Researcher: The target is a STAS/SEC14 domain-containing protein from an unclassified Sphingomonas, possibly just one domain of it: MFEIRFDDQTGILHLRLEGHWSAATFAHFTATLLYTVTKLRLTSRRYAVLSDASAFAVQTPAIAAAFDRVMRHDKAKRARAVAIVVGSTLNRLQVKRTIDAPNLRVFDTRDEALEWLTGVMIPDAV

The starting binder is a nanobody, numbered sequentially along its chain: QVQLQESGGGLVQTGGSLRLSCKASGRTLSDYTVAWSRQAPGKQREFVASISARGSSAYYSGSVKGRFTVSRDNAKETVYLQMNDLKPEDSAVYYCAAGRGGRGGNPRSSKVYWGRGTQVTVSS

Co-folded model of the target and the binder:
């Protein structure tokens, strides 16, 4: 399952990714995410992303590859910052500090991710 | 309600140092993420540095990393920005602001409290 929620006061787009996904769940997530991000872009709203993947299971190779393509899309680079919260699963093996995205950070806890994003987004707070 | 006041700005030569202070009155700062931002004439306000609630973590923009240090003294309800090796590009009005981070559960408001700003001018 997933949740997508934008907090307009903080400018933080909250994602929660849980469990093992079917192709249908992935398609629904992608459509909802792209709709939300497109709406933010069309209104020139600055935002950051908190992706809580701490309960995200290992996905099939097909779903994992599709997810990577969505996350590398040029439109996803419009976020001011991206925080990814990982659990103790093997999914963290692909999220390394060698990523060329200086505005992306990986965290072990949601609270640490929020502390960083809160600070970064303060200049854009309404 | 939190009221913030910056101090410590002024005129300094290139390569010099200043220490800015952000002092709170009203409520305590210890439960807040505190960020420094700056705005130069004709430019958008930009993130400079932040320190987490209670001071466990600090974050910096790439342009100031290695030169600026943010710290907090919760007993004095004060956050500091130590600015070293100042450059003309650092000239701006510097603002402190306080917002709730992830610590302390689910706060009722996501409101950000701003200070009035302090001018920093770096001469060549």
């Amino acid at each position: 399952m997933f949740e997508i929620r934008f907090d307009d006061q903080t400018g933080i787009l909250h994602l929660r990714l849980e469990g093992h996904w079917s192709a249908a769940t992935f398609a629904h997530f992608t459509a909802t995410l792209l709709y939300t991000v497109t709406k933010l872009r069309l209104t020139s709203r600055r935002y950051a992303v908190l992706s809580d993947a701490s309960a995200f299971a290992v996905q099939t190779p097909a779903i994992a590859a599709a997810f990577d393509r969505v996350m590398r899309h040029d439109k996803a680079k419009r976020a001011r910052a991206v925080a990814i919260v990982v659990g103790s699963t093997l999914n963290r093996l692909q999220v390394k500090r060698t990523i060329d995205a200086p505005n992306l950070r990986v965290f072990d806890t949601r609270d640490e991710a929020l502390e960083w994003l809160t600070g970064v987004m303060i200049p854009d707070a309404v | 309600q939190v009221q913030l006041q910056e101090s410590g700005g002024g005129l300094v030569q290139t390569g010099g140092s200043l220490r800015l202070s952000c002092k709170a009155s009203g409520r305590t700062l210890s439960d807040y993420t505190v960020a420094w931002s700056r705005q130069a004439p004709g430019k958008q306000r930009e993130f400079v540095a932040s320190i987490s609630a209670r001071g466990s973590s600090a974050y910096y923009s790439g342009s100031v990393k290695g030169r600026f240090t943010v710290s907090r003294d919760n007993a004095k309800e004060t956050v500091y920005l130590q600015m070293n090796d100042l450059k003309p590009e650092d000239s701006a009005v510097y603002y402190c602001a306080a917002g709730r981070g992830g610590r302390g559960g689910n706060p009722r408001s996501s409101k950000v409290y701003w200070g009035r700003g302090t001018q920093v001018t770096v001469s060549s």

Where does it sit?

Modeller: Mainly along a helical stretch near the target's C-terminus, from Glu115 to Pro123. All structures and binding effects here are computed predictions, not measurements.

Researcher: In the first round, tell me if changing the binder's threonine 33 to histidine and tyrosine 59 to glycine compromises binding.

Modeller: Yes, predicted binding is severely compromised. Thr33 in CDR1 hydrogen-bonds to target Glu115 and rests against Thr118, while Tyr59 in CDR2 lies against target Trp116. The variant has no reliable pose, and either substitution could be responsible. The starting design remains the incumbent, the best so far, on which each round builds.

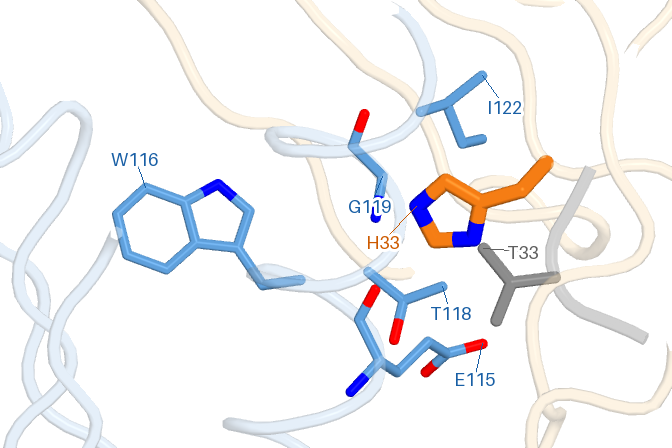
Threonine 33 to histidine, with the old side chain gray, the new one orange, and target residues including Glu115 and Thr118 blue. The close-ups each come from a single predicted structure, whose polar contacts are dashed; the text counts only contacts that most of the models share.

Researcher: With serine 109 to proline, is binding tightened or loosened?

Modeller: Loosened, by the look of the prediction. Ser109 in CDR3 has no lasting contact, whereas proline meets target Gln9. Proline's restricted backbone or missing hydrogen-bond donors may cost more than that contact provides.

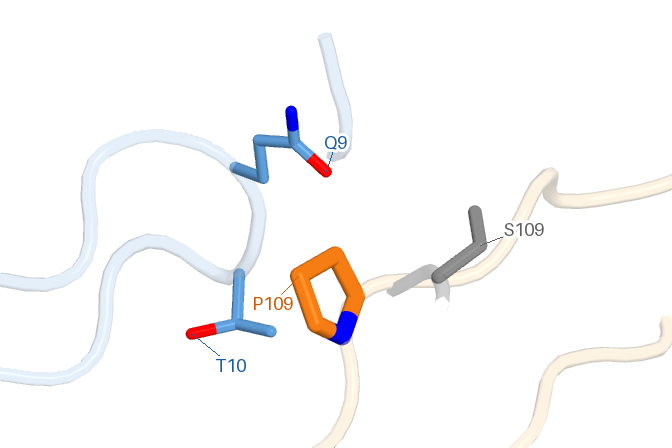
Serine 109 to proline, beside target Gln9 and Thr10.

Researcher: Is it true that alanine 53 to leucine, with lysine 111 to threonine, would leave binding unaffected?

Modeller: No, predicted binding would drop sharply. The backbone of Ala53 in CDR2 hydrogen-bonds to target Glu115, while Lys111 in CDR3 has no regular partner. The variant cannot be placed confidently. Leucine might crowd that bond, but the two effects are inseparable.

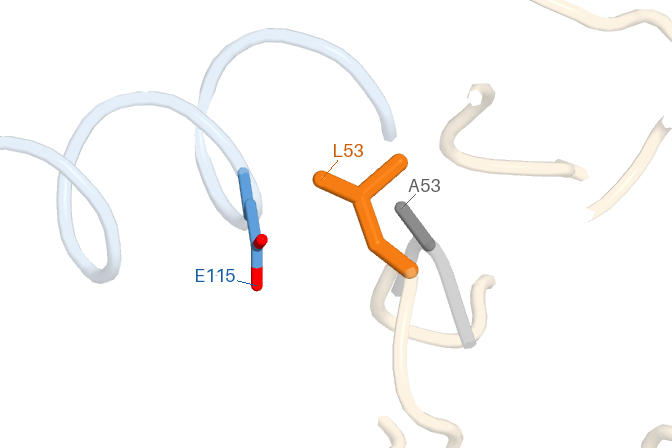
Alanine 53 to leucine, beside target Glu115.

Researcher: Does glycine 101 to lysine strengthen binding?

Modeller: No, modelled binding gets much weaker. Gly101 in CDR3 only grazes target Glu115 and Thr118, and with lysine no dependable pose emerges. A positive charge near glutamate sounds attractive, but this loop may not accommodate the long side chain.

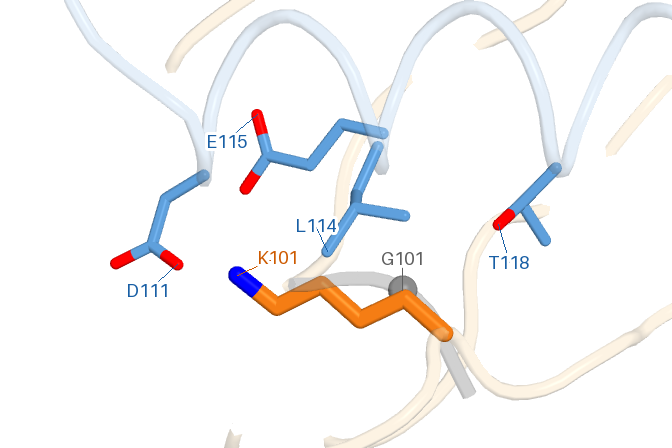
Glycine 101 to lysine, with target Asp111, Leu114, Glu115 and Thr118.

Researcher: Compare the serine 110 to alanine variant with the incumbent: which binds more tightly?

Modeller: The incumbent is predicted to. Ser110 in CDR3 touches target Gln9, and alanine loses that contact. The hydroxyl presumably suits this polar neighbour.

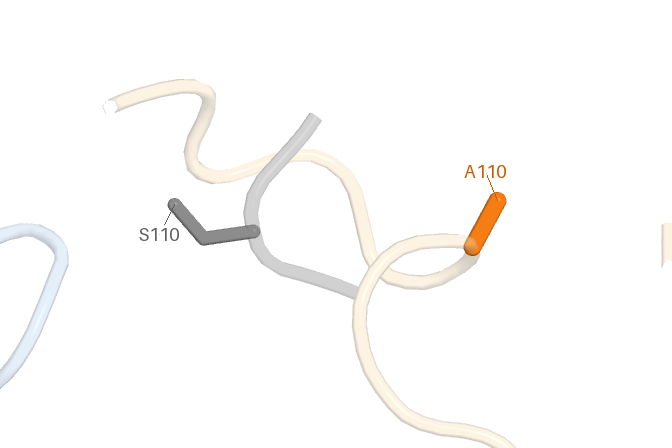
Serine 110 to alanine, with the old binder laid onto the new pose and no target residue close enough to draw.

Researcher: Would tyrosine 59 to asparagine help or hurt the interaction?

Modeller: Hurt, and badly, in the prediction. The binder gives up the ring that lies against target Trp116, and no convincing pose remains. This substitution stands alone, suggesting that a small polar group cannot replace that broad aromatic surface.

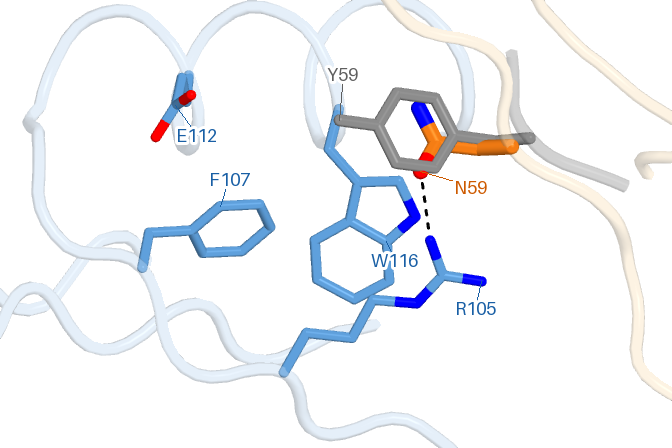
Tyrosine 59 to asparagine, with target Arg105, Phe107, Glu112 and Trp116.

Researcher: Tell me if serine 52 to threonine, arginine 54 to serine and glycine 104 to serine together compromise binding.

Modeller: Yes, computed binding is compromised. Position 52 in CDR2 touches target Glu115 either way, and binder positions 54 and 104 have no stable contacts before or after. Elsewhere, binder Ala97 gains target Ile122, but the binder loses Thr33's packing against target Thr118 and Gln44's hydrogen bond to target Arg46. The contacts single out no culprit.

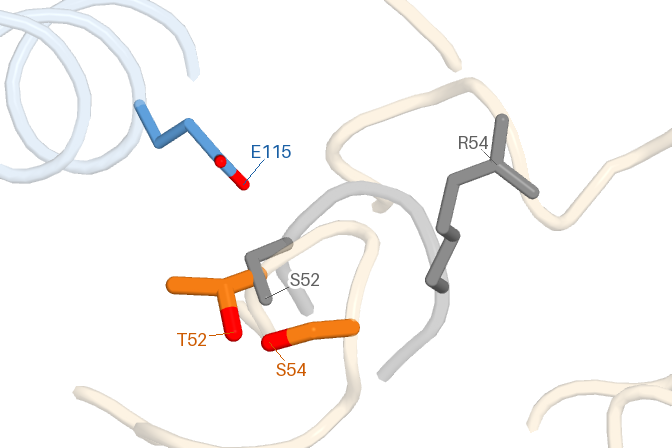
Serine 52 to threonine and arginine 54 to serine, near target Glu115.

Researcher: With serine 52 to threonine, glycine 99 to arginine and glycine 102 to phenylalanine, is binding tightened or loosened?

Modeller: Tightened, the prediction suggests, so this becomes the incumbent. Binder Thr52 stays against target Glu115. In CDR3, Arg99 leans on target Thr118, which glycine only skims. Gly102 offers a backbone hydrogen bond to target Glu115, while Phe102 brings a ring against target Leu114.

The added surface plausibly outweighs binder Thr33 losing target Thr118 and binder Lys65 approaching the similarly charged target Arg105, though no substitution alone earns the credit.

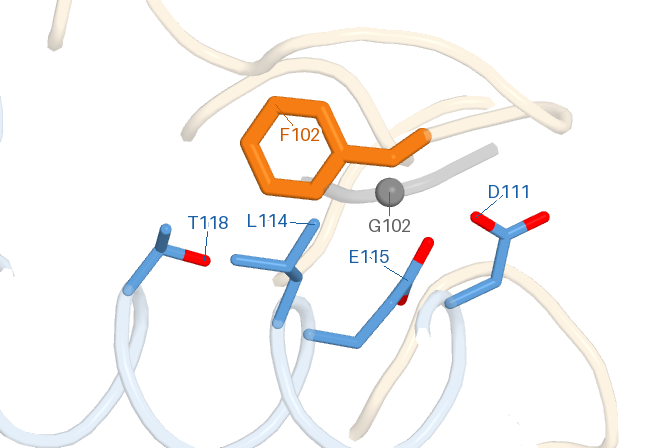
Glycine 102 to phenylalanine, with target Asp111, Leu114, Glu115 and Thr118.

Researcher: Is it true that phenylalanine 102 to glutamate would leave binding unaffected?

Modeller: No, binding is expected to drop. Glutamate hardly reaches target Leu114, where the ring sits, although binder Thr33 regains target Thr118. A carboxylate is probably a poor match for a hydrophobic patch flanked by acidic residues.

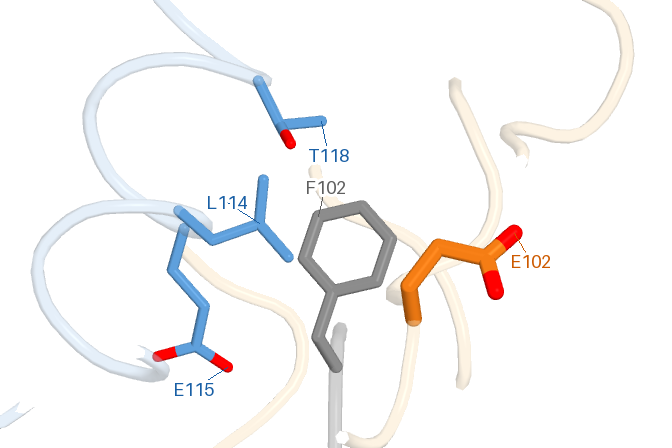
Phenylalanine 102 to glutamate, with target Leu114, Glu115 and Thr118.

Researcher: Does arginine 99 to phenylalanine, with phenylalanine 102 to alanine, strengthen binding?

Modeller: No, predicted binding gets far weaker. The side chains meeting target Thr118 and Leu114 are both replaced, and the pose becomes uncertain. A ring at binder position 99 apparently cannot compensate for removing the one at 102, and might do harm itself.

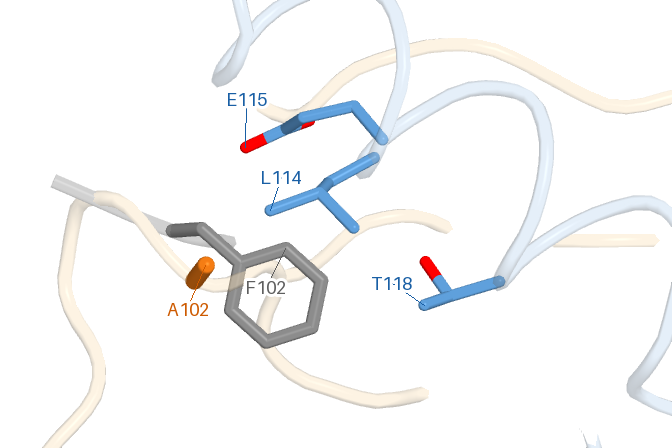
Phenylalanine 102 to alanine, laid onto the earlier design's pose, with target Leu114, Glu115 and Thr118.

Researcher: Compare the incumbent with a variant carrying tyrosine 59 to asparagine, glycine 101 to aspartate and arginine 103 to tryptophan: which binds more tightly?

Modeller: The incumbent, by a wide predicted margin. Its Tyr59 lies against target Arg105 and Trp116, while its Gly101 and Arg103 brush target Glu115 and Asp111, respectively. The variant has no trustworthy pose. Losing tyrosine could suffice, as it does earlier, and making the loop more negative beside an acidic helix may add to the damage.

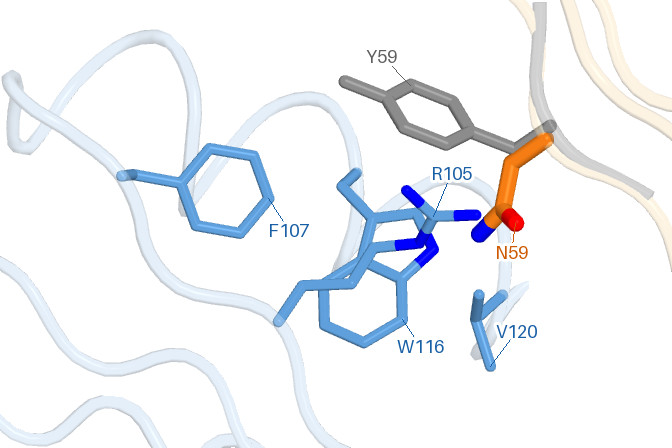
Tyrosine 59 to asparagine, laid onto the earlier design's pose, with target Arg105, Phe107, Trp116 and Val120.

Researcher: Would glycine 101 to leucine help or hurt?

Modeller: Hurt, as modelled. Leucine turns a glancing contact with target Glu115 into a fuller one, and binder Ala97 gains target Ile122, so the contacts don't explain the loss.

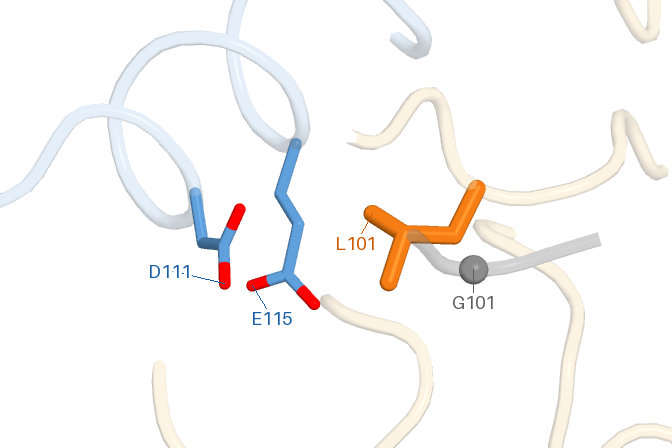
Glycine 101 to leucine, beside target Asp111 and Glu115.

Researcher: Tell me if threonine 33 to valine compromises binding.

Modeller: It doesn't; it strengthens predicted binding and is carried forward. By now binder Thr33 only grazes target Glu115 and Gly119, without its original hydrogen bond. Valine fits against that glutamate, while binder Ala97 and Ser110 gain target Ile122 and Gln9, respectively. Swapping an underused hydroxyl for a methyl probably makes burial easier at similar size.

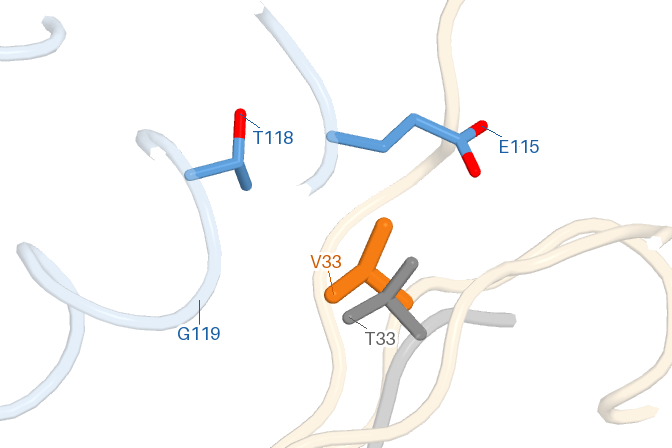
Threonine 33 to valine, with target Glu115, Thr118 and Gly119.

Researcher: With leucine 29 to isoleucine and glycine 101 to proline, is binding tightened or loosened?

Modeller: Tightened, by the computed result, and both join the incumbent. Position 29 in CDR1 makes no persistent contact either way. Binder Pro101 settles against target Glu115, which glycine scarcely meets. Binder Arg99 gains target Ile122, and binder Phe102 gains target Thr10 and Ile12 while losing its backbone bond to Glu115. Binder Ser110 lets go of target Gln9.

Compact proline may shape the loop in a way lysine and leucine cannot, although the isoleucine could also contribute.

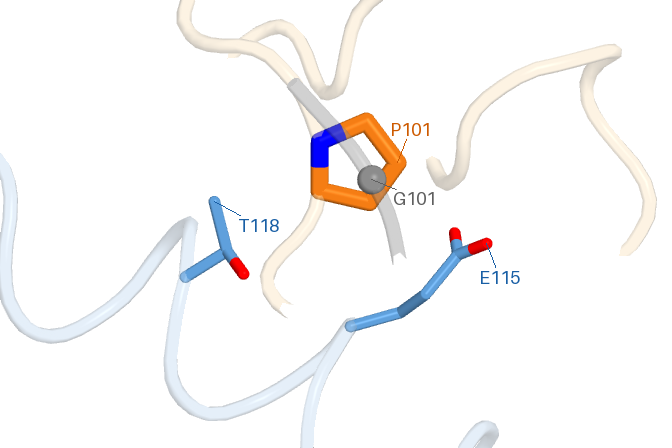
Glycine 101 to proline, beside target Glu115 and Thr118.

Researcher: Is it true that alanine 97 to tryptophan, with phenylalanine 102 to tryptophan, would leave binding unaffected?

Modeller: Yes, essentially unaffected in the prediction, so the incumbent stays. In CDR3, Trp97 extends alanine's contact with target Ile122 to Gly119, Met121 and Pro123. Binder Trp102 keeps phenylalanine's partners and adds target Met121. Other packing appears too, but binder Arg99 loses target Ile122, and binder Ser109 loses a hydrogen bond to target Gln9's backbone. Gains and losses may cancel.

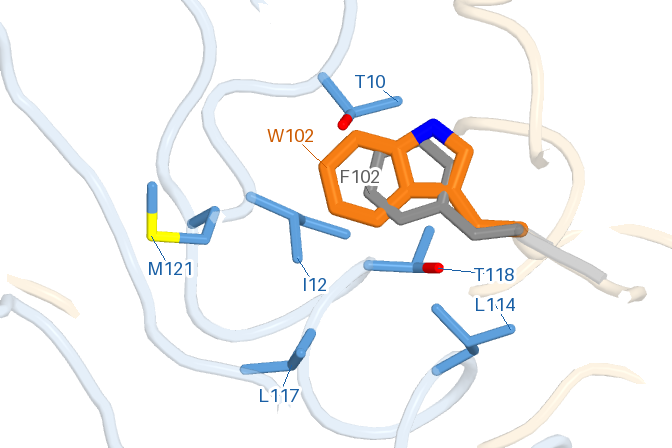
Phenylalanine 102 to tryptophan, with target Thr10, Ile12, Leu114, Leu117, Thr118 and Met121.

Researcher: Does alanine 97 to glycine, with glycine 105 to serine, strengthen binding?

Modeller: No, modelled binding stays about the same, and neither is kept. Without its methyl, binder position 97 nearly loses target Ile122. Ser105 in CDR3 retains glycine's backbone hydrogen bond to target Arg110 and adds one to Arg5. Binder Trp114 gains target Pro123, but binder Ala53 loses its bond to target Glu115, seemingly an even trade.

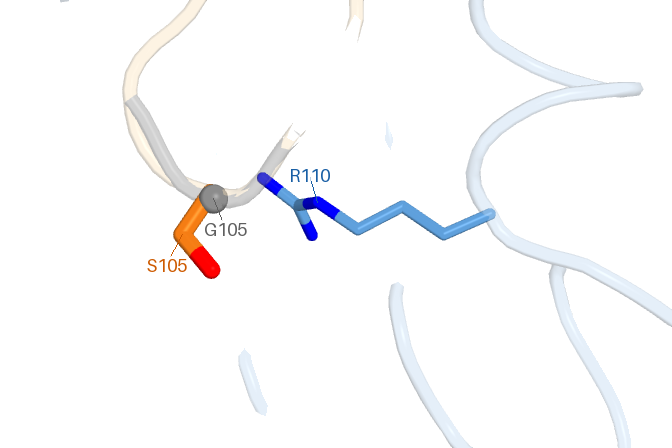
Glycine 105 to serine, beside target Arg110.

Researcher: Compare the glycine 104 to serine variant with the incumbent: which binds more tightly?

Modeller: Neither; their predictions look equivalent, so glycine stays. Its backbone in CDR3 hydrogen-bonds to target Arg110 and Asp111. Serine keeps the aspartate bond and adds another through its hydroxyl, but merely rests against the arginine. Binder Gly105 loses its bond to target Arg110, and binder Pro107 leaves target His14 and Leu114, perhaps offsetting the gain.

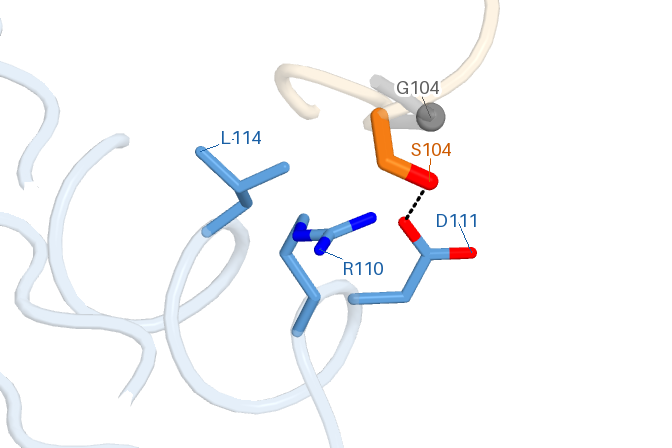
Glycine 104 to serine, with target Arg110, Asp111 and Leu114.

Researcher: Which design is best overall?

Modeller: The one carrying Ile29, Val33, Thr52, Arg99, Pro101 and Phe102: QVQLQESGGGLVQTGGSLRLSCKASGRTISDYVVAWSRQAPGKQREFVASITARGSSAYYSGSVKGRFTVSRDNAKETVYLQMNDLKPEDSAVYYCAARRPFRGGNPRSSKVYWGRGTQVTVSS

It is predicted to bind far better than the starting design, with moderate confidence in its interface.

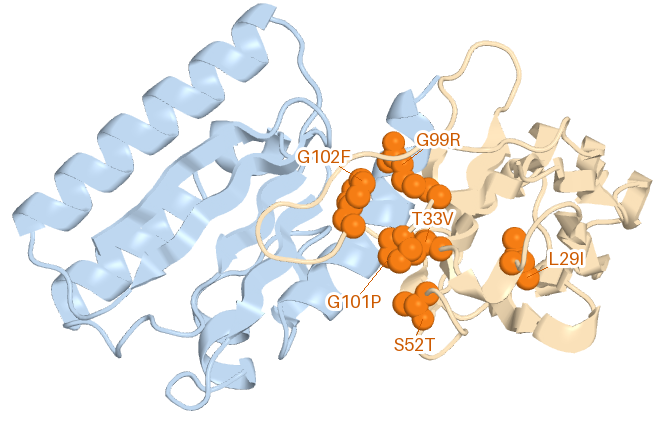
The whole final complex, with the target pale blue, the binder pale orange, and side chains that differ from the start as orange spheres.

Researcher: What does this target want from a binder?

Modeller: The predictions favor two aromatic anchors: binder Tyr59 against target Arg105, Phe107 and Trp116, and binder Phe102 against the largely hydrophobic patch around target Ile12, Leu114 and Leu117. Near target Glu115 and Thr118, they favor compact, nonpolar valine at binder position 33. The binder's Thr52, Arg99 and Pro101 fit there too, though their support comes only from combined substitutions.

Polar contacts complete the modelled interface. Target Glu115 takes a salt bridge from binder Arg103 and a backbone bond from binder Ala53, while the backbones of binder Gly104 and Gly105 engage target Arg110. The binder's framework residues Phe47 and Trp114 cover target Val120 and Ile122, respectively.

In the binder, the predictions argue against small residues at 59, glutamate at 102, lysine or leucine at 101, proline at 109 and alanine at 110. Extra bulk or hydrogen bonds bring no clear predicted benefit in the rounds where existing contacts are traded away without a better overall fit.